The starting design is an antibody Fv that finds no reliable resting place on its target, the delta subunit of a bacterial 2-oxoglutarate ferredoxin oxidoreductase. All structures and outcomes here are computer predictions, and none has been checked by experiment.

Target: MAKVSILEKYCKSCGLCIDVCPKKLLEIGDKSNQKGYFTVICKDQDKCTGCALCGMVCPDVAIEVYK

Starting design: VH: QVQLVQSGAEVKKPGSSVKVSCKASGGSSSNLVISWVRQAPGQGLEWMGRILPSFGVANYAQKFQGRVTITADESTSTAYMELSSLRSEDTAVYYCASDDIRQHPKFLPLGIWGQGTMVTVSS VL: DIQMTQSPSSLSASVGDRVTITCRASQGIRNFLAWYQQKPGKAPKLLIYDASNLLTGVPSRFSGSGSGTDFTFTISSLQPEDIATYYCQQSYKRPLTFGGGTKVEIK

Residues are numbered sequentially along each chain. Each candidate is built on, and compared with, the best design so far, called the baseline.

Q: What does heavy-chain L32Y do in CDR-H1, where the leucine has no defined contacts?

A: Computed binding is essentially unchanged, and the baseline stays. The tyrosine finds no lasting partner on the target.

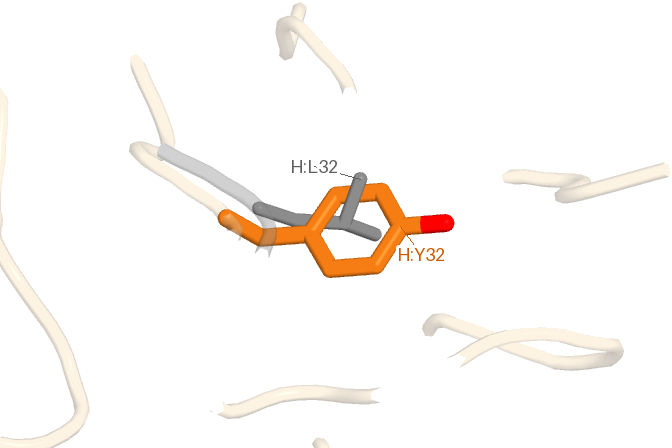
Heavy-chain L32Y has no target residue near enough to draw; close-ups show old side chains in gray, new ones in orange and target residues in blue. Only one of the repeated predictions is pictured each time, with dashes for its possible hydrogen bonds; the description keeps to bonds found in a majority of the models.

Q: With contacts still undefined, what comes of heavy-chain L52F, F55W and I101L plus light-chain R30H?

A: This candidate is predicted to bind worse and is dropped. Its placement remains uncertain, so contacts offer no explanation.

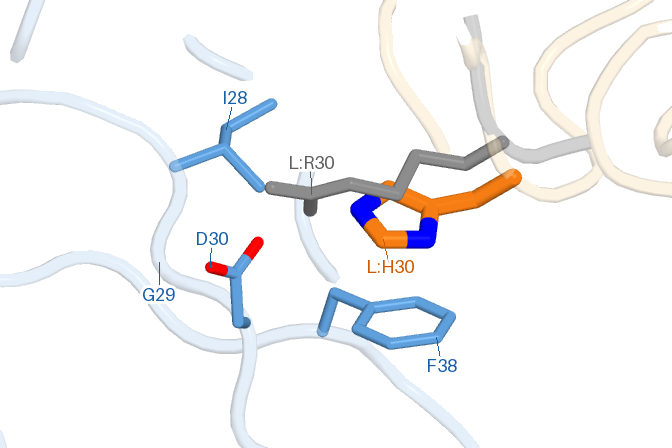
Light-chain R30H is shown with target I28, G29, D30 and F38.

Q: Heavy-chain N31 has no known partner either. How does N31R fare?

A: By the score it ties with the baseline, which stands. The arginine makes no consistent contact with the target.

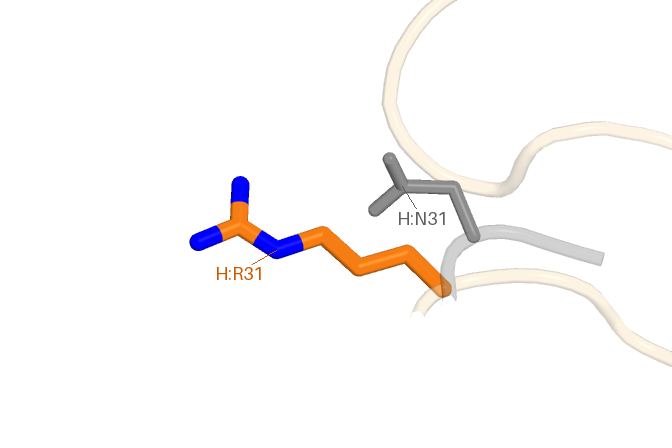
Heavy-chain N31R is shown, with no target residue close enough to include.

Q: What if heavy-chain L32Y is combined with P105A, K106S and F107G in CDR-H3, again without known contacts to start from?

A: Computed binding goes up sharply, and all these mutations enter the baseline. Heavy-chain G107 forms a backbone-to-backbone hydrogen bond with target S13. Beside it, A105 grazes target C14 and S106 brushes target K12, S13 and Y37, while Y32 has no steady partner.

Since L32Y alone made little difference, CDR-H3 is the likelier source. Losing a rigid proline and bulky side chains may let its backbone approach the target, though no single mutation can be credited.

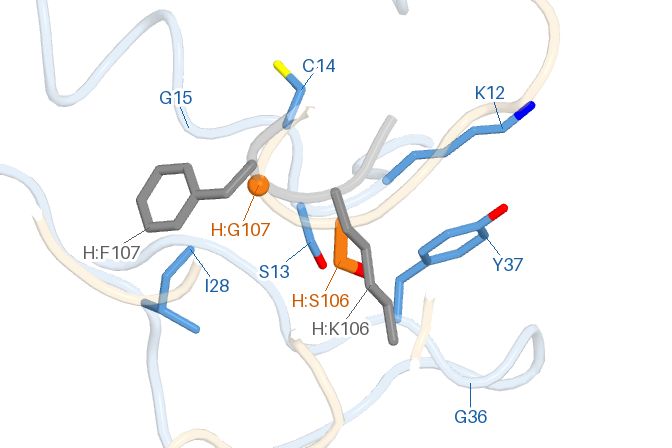
Heavy-chain F107G and K106S are shown near target K12, S13, C14 and Y37.

Q: Light-chain R30 now forms a salt bridge with target D30, hydrogen-bonds to the backbone of target I28 and G29, and leans on target F38. What does R30K do?

A: The candidate is predicted to bind more tightly and becomes the baseline. Lysine keeps the salt bridge and lies against target I28 and F38, but gives up the hydrogen bonds. Its slimmer tip may fit better, though the contacts do not fully explain the gain.

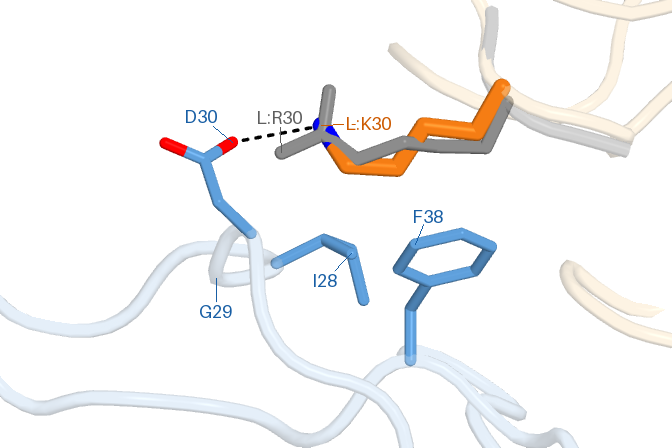
Light-chain R30K is shown with target I28, G29, D30 and F38.

Q: Heavy-chain V33 grazes target L16, heavy-chain L52 meets target L16 and D19, and heavy-chain N59 brushes D19. Light-chain F32 rests against target S13, I28 and F38. What follows from heavy-chain V33T, L52M and N59L with light-chain F32Y?

A: Computed binding falls steeply, so the baseline holds. The antibody no longer has a dependable placement. Tyrosine's hydroxyl might crowd the patch that phenylalanine filled, but any of the mutations could be responsible.

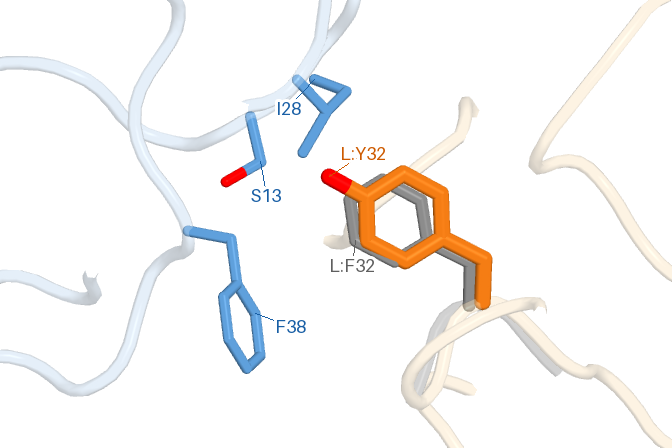
Light-chain F32Y, laid onto the earlier design's pose, is shown with target S13, I28 and F38.

Q: Heavy-chain R50 pairs with target D19, and heavy-chain F55 covers target M56 and V57. Light-chain K30 and Y92 both touch target I28. How do heavy-chain R50I and F55L with light-chain K30R and Y92L compare?

A: They are far inferior by the score and are discarded. Heavy-chain I50 hardly reaches target D19, and heavy-chain L55 settles against target L53 and V57. Light-chain R30 regains its backbone hydrogen bonds, and light-chain L92 still touches target I28. The lost salt bridge to D19 is a plausible cost, as is undoing the helpful lysine.

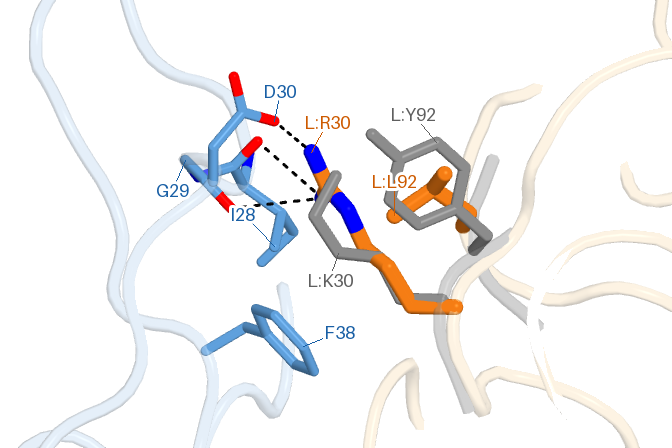
Light-chain K30R and Y92L are shown with target I28, G29, D30 and F38.

Q: Heavy-chain L108 nestles against target C14 and L16. What about L108P?

A: Much weaker binding is predicted, and leucine stays. Proline only skims those residues. Heavy-chain H104 also loses a backbone hydrogen bond to target Y37, and light-chain R94 loses contact with target D19. Proline probably lacks the reach for this hydrophobic spot and may distort the loop.

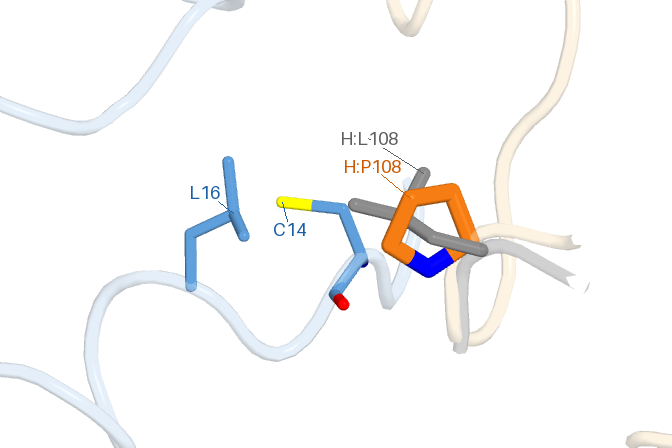
Heavy-chain L108P is shown with target C14 and L16.

Q: On the heavy chain, N31 and S54 have no steady partners, V33 grazes target L16, and L52 meets target L16 and D19. What do N31R, V33A, L52T and S54L bring?

A: The candidate is predicted to bind better and takes over as the baseline. Heavy-chain R31 hydrogen-bonds to the backbone of target M56 and lies along target V57 and P59. In the same chain, T52 meets target V20, L54 meets target V57, and A33 still grazes target L16. Heavy-chain F55 gains target V20, and heavy-chain N59 bonds to the backbone of target D19, although heavy-chain Y32 loosens its hold on target L16 and P59.

Smaller residues at 33 and 52 may let the loops settle onto the hydrophobic helices. N31R did little in the starting design, so any benefit from it probably depends on its surroundings.

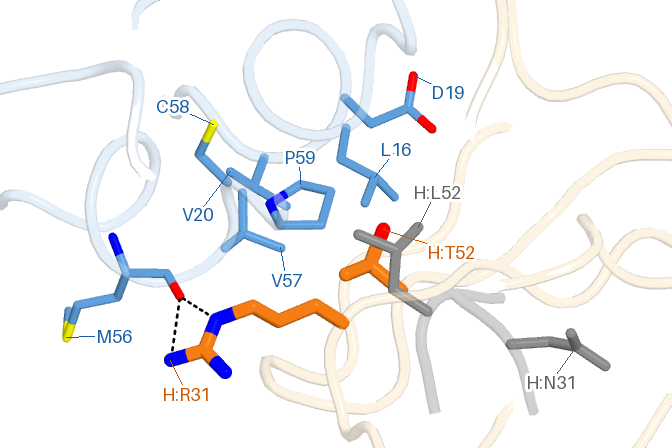
Heavy-chain L52T and N31R are shown near target V20, M56, V57 and P59.

Q: Heavy-chain Y32 brushes target L16, heavy-chain A105 skims target K12 through C14, and heavy-chain L108 sits on target C14 and L16. Light-chain L55 has no steady partner. What happens with heavy-chain Y32L, A105Y and L108G plus light-chain L55Y?

A: Computed binding goes down a long way, and none is kept. Heavy-chain Y105 only grazes target K12, the other new residues make no lasting contact, and heavy-chain R31 loses its grip. As with proline, removing leucine 108 is a likely contributor.

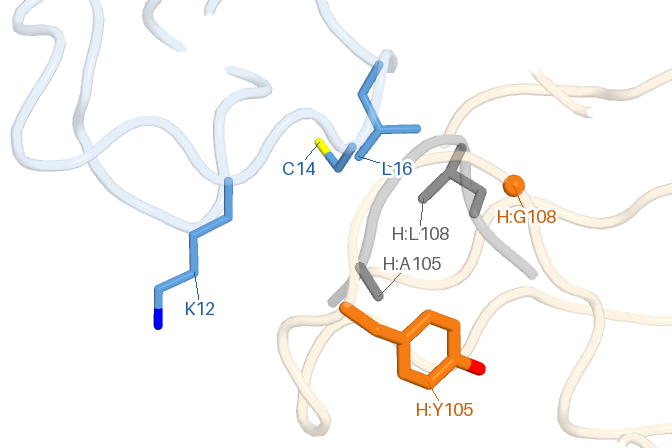
Heavy-chain A105Y and L108G are shown with target K12, C14 and L16.

Q: In the heavy chain, T52 touches target V20, F55 spans target V20, L53, M56 and V57, N59 bonds to target D19, and L108 meets target C14 and L16. How do T52D, F55L, N59Q and L108F perform?

A: The candidate is predicted to bind far worse and is set aside. No trustworthy pose emerges. Aspartate beside hydrophobic target V20 and acidic D19 is one suspect, and the loss of the aromatic ring at heavy-chain 55 is another.

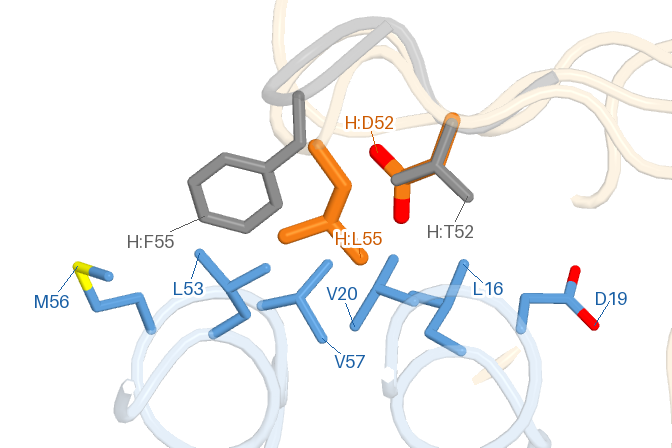
Heavy-chain F55L and T52D, laid onto the earlier design's pose, are shown near target D19, V20, L53, M56 and V57.

Q: Heavy-chain R50 pairs with target D19, heavy-chain S106 brushes target K12, S13 and Y37, and heavy-chain G107 bonds to target S13. Light-chain F32 covers target S13, I28 and F38. What of heavy-chain R50K, S106T and G107V with light-chain F32P?

A: The score rates this far inferior, leaving the baseline in place. Heavy-chain K50 preserves the salt bridge, but heavy-chain T106 and light-chain P32 make no steady contact. Heavy-chain V107 touches target C14 without the hydrogen bond, and heavy-chain L108 lifts away. Branched side chains may push CDR-H3 off the surface, while the missing light-chain ring could also matter.

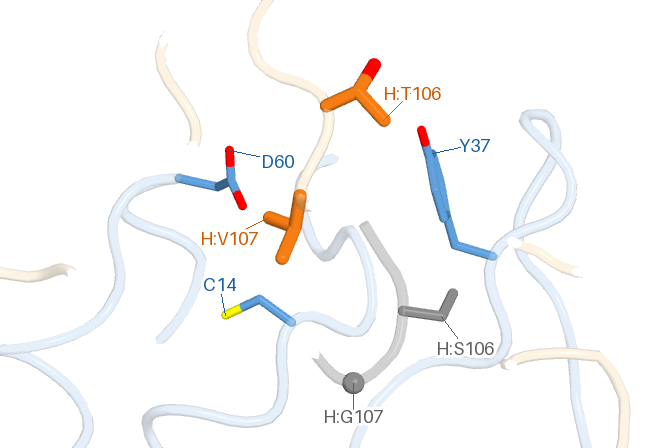
Heavy-chain G107V and S106T are shown near target C14, Y37 and D60, with the old binder laid onto the new pose.

Q: Heavy-chain H104 lies against target P59. What does H104S change?

A: Computed binding stays about level, and histidine is retained. Serine touches and hydrogen-bonds to target K12, and makes a backbone hydrogen bond with target Y37. These apparently offset the lost P59 contact.

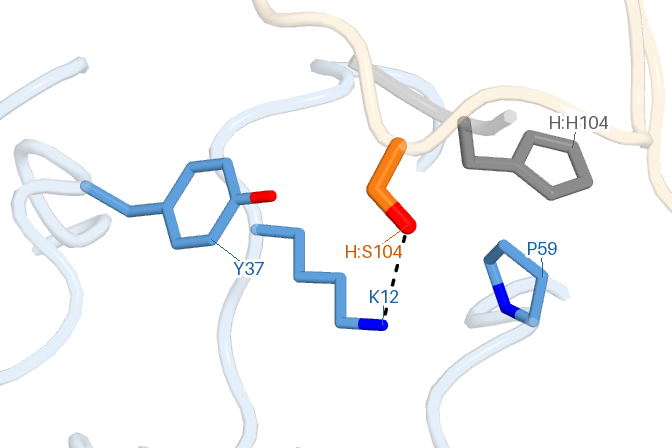
Heavy-chain H104S is shown with target K12, Y37 and P59.

Q: Heavy-chain L54 rests on target V57. How does L54Y compare?

A: It is predicted to bind more weakly, so leucine remains. Tyrosine finds no steady contact, and neighbouring heavy-chain F55 loses target V20. The larger, more polar side chain seems a poor fit beside the helix.

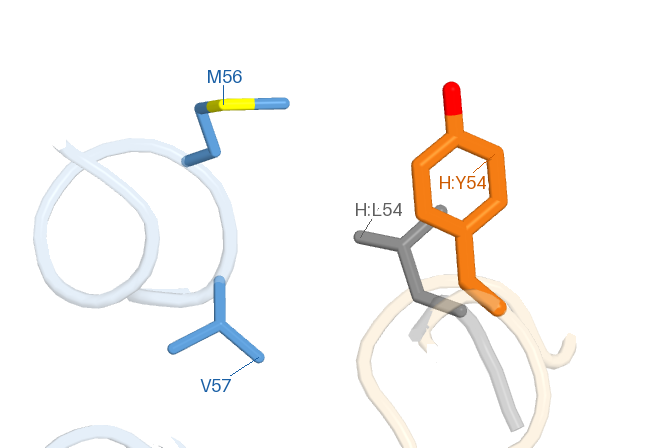
Heavy-chain L54Y is shown with target M56 and V57.

Q: Heavy-chain F55 covers the hydrophobic helices, and heavy-chain N59 bonds to target D19. Light-chain N31 grazes target G36 and F38, beside light-chain F32 on target S13, I28 and F38. What results from heavy-chain F55D and N59I with light-chain N31T and F32W?

A: Computed binding drops heavily, and the candidate is not adopted. The pose becomes uncertain. Placing a charge on the hydrophobic patch is probably costly, though the other mutations may share the blame.

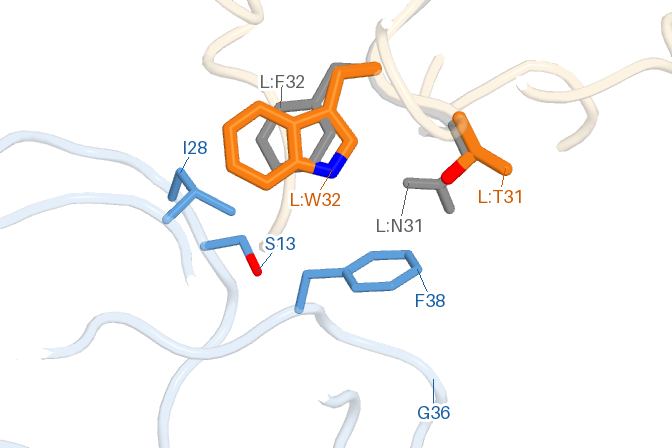
Light-chain F32W and N31T, laid onto the earlier design's pose, are shown with target S13, I28, G36 and F38.

The best design overall carries heavy-chain N31R, L32Y, V33A, L52T, S54L, P105A, K106S and F107G, with light-chain R30K. It has a confidently modelled interface and is predicted to bind far better than the start.

Final design: VH: QVQLVQSGAEVKKPGSSVKVSCKASGGSSSRYAISWVRQAPGQGLEWMGRITPLFGVANYAQKFQGRVTITADESTSTAYMELSSLRSEDTAVYYCASDDIRQHASGLPLGIWGQGTMVTVSS VL: DIQMTQSPSSLSASVGDRVTITCRASQGIKNFLAWYQQKPGKAPKLLIYDASNLLTGVPSRFSGSGSGTDFTFTISSLQPEDIATYYCQQSYKRPLTFGGGTKVEIK

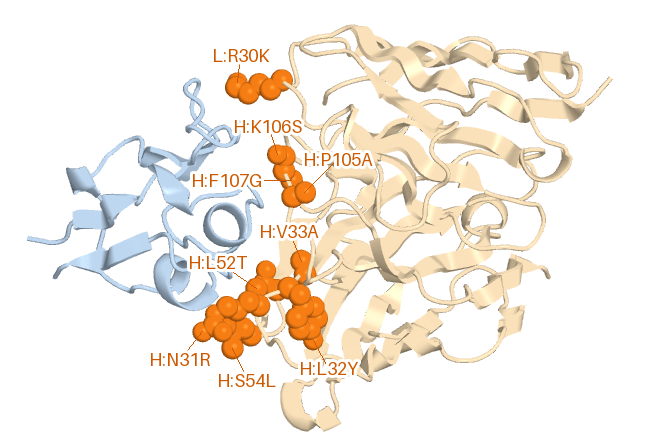
The final complex shows the target in pale blue, the binder in pale orange and side chains that differ from the start as orange spheres.

The predictions favor hydrophobic cover for target V20, L53, M56 and V57, supplied by heavy-chain F55 and L54, with small T52 alongside and R31 reaching the target's M56 backbone. In CDR-H3 they favor compact residues at 105 to 107, with glycine bonding to target S13, then leucine 108 against target C14 and L16. Heavy-chain 104 accepts histidine or serine.

Positive side chains meet the target's acids: heavy-chain R50 and light-chain R94 at D19, and light-chain lysine 30, preferred over arginine, at D30. Light-chain F32 and Y92 cover target I28, with F32 also reaching target F38.

The clearest things to avoid are proline at heavy-chain 108 and tyrosine at heavy-chain 54. On weaker evidence, from combined mutations, the predictions also disfavor acidic residues facing the hydrophobic helices, more bulk at heavy-chain 105 to 107, and replacing heavy-chain R50, heavy-chain F55 or light-chain F32.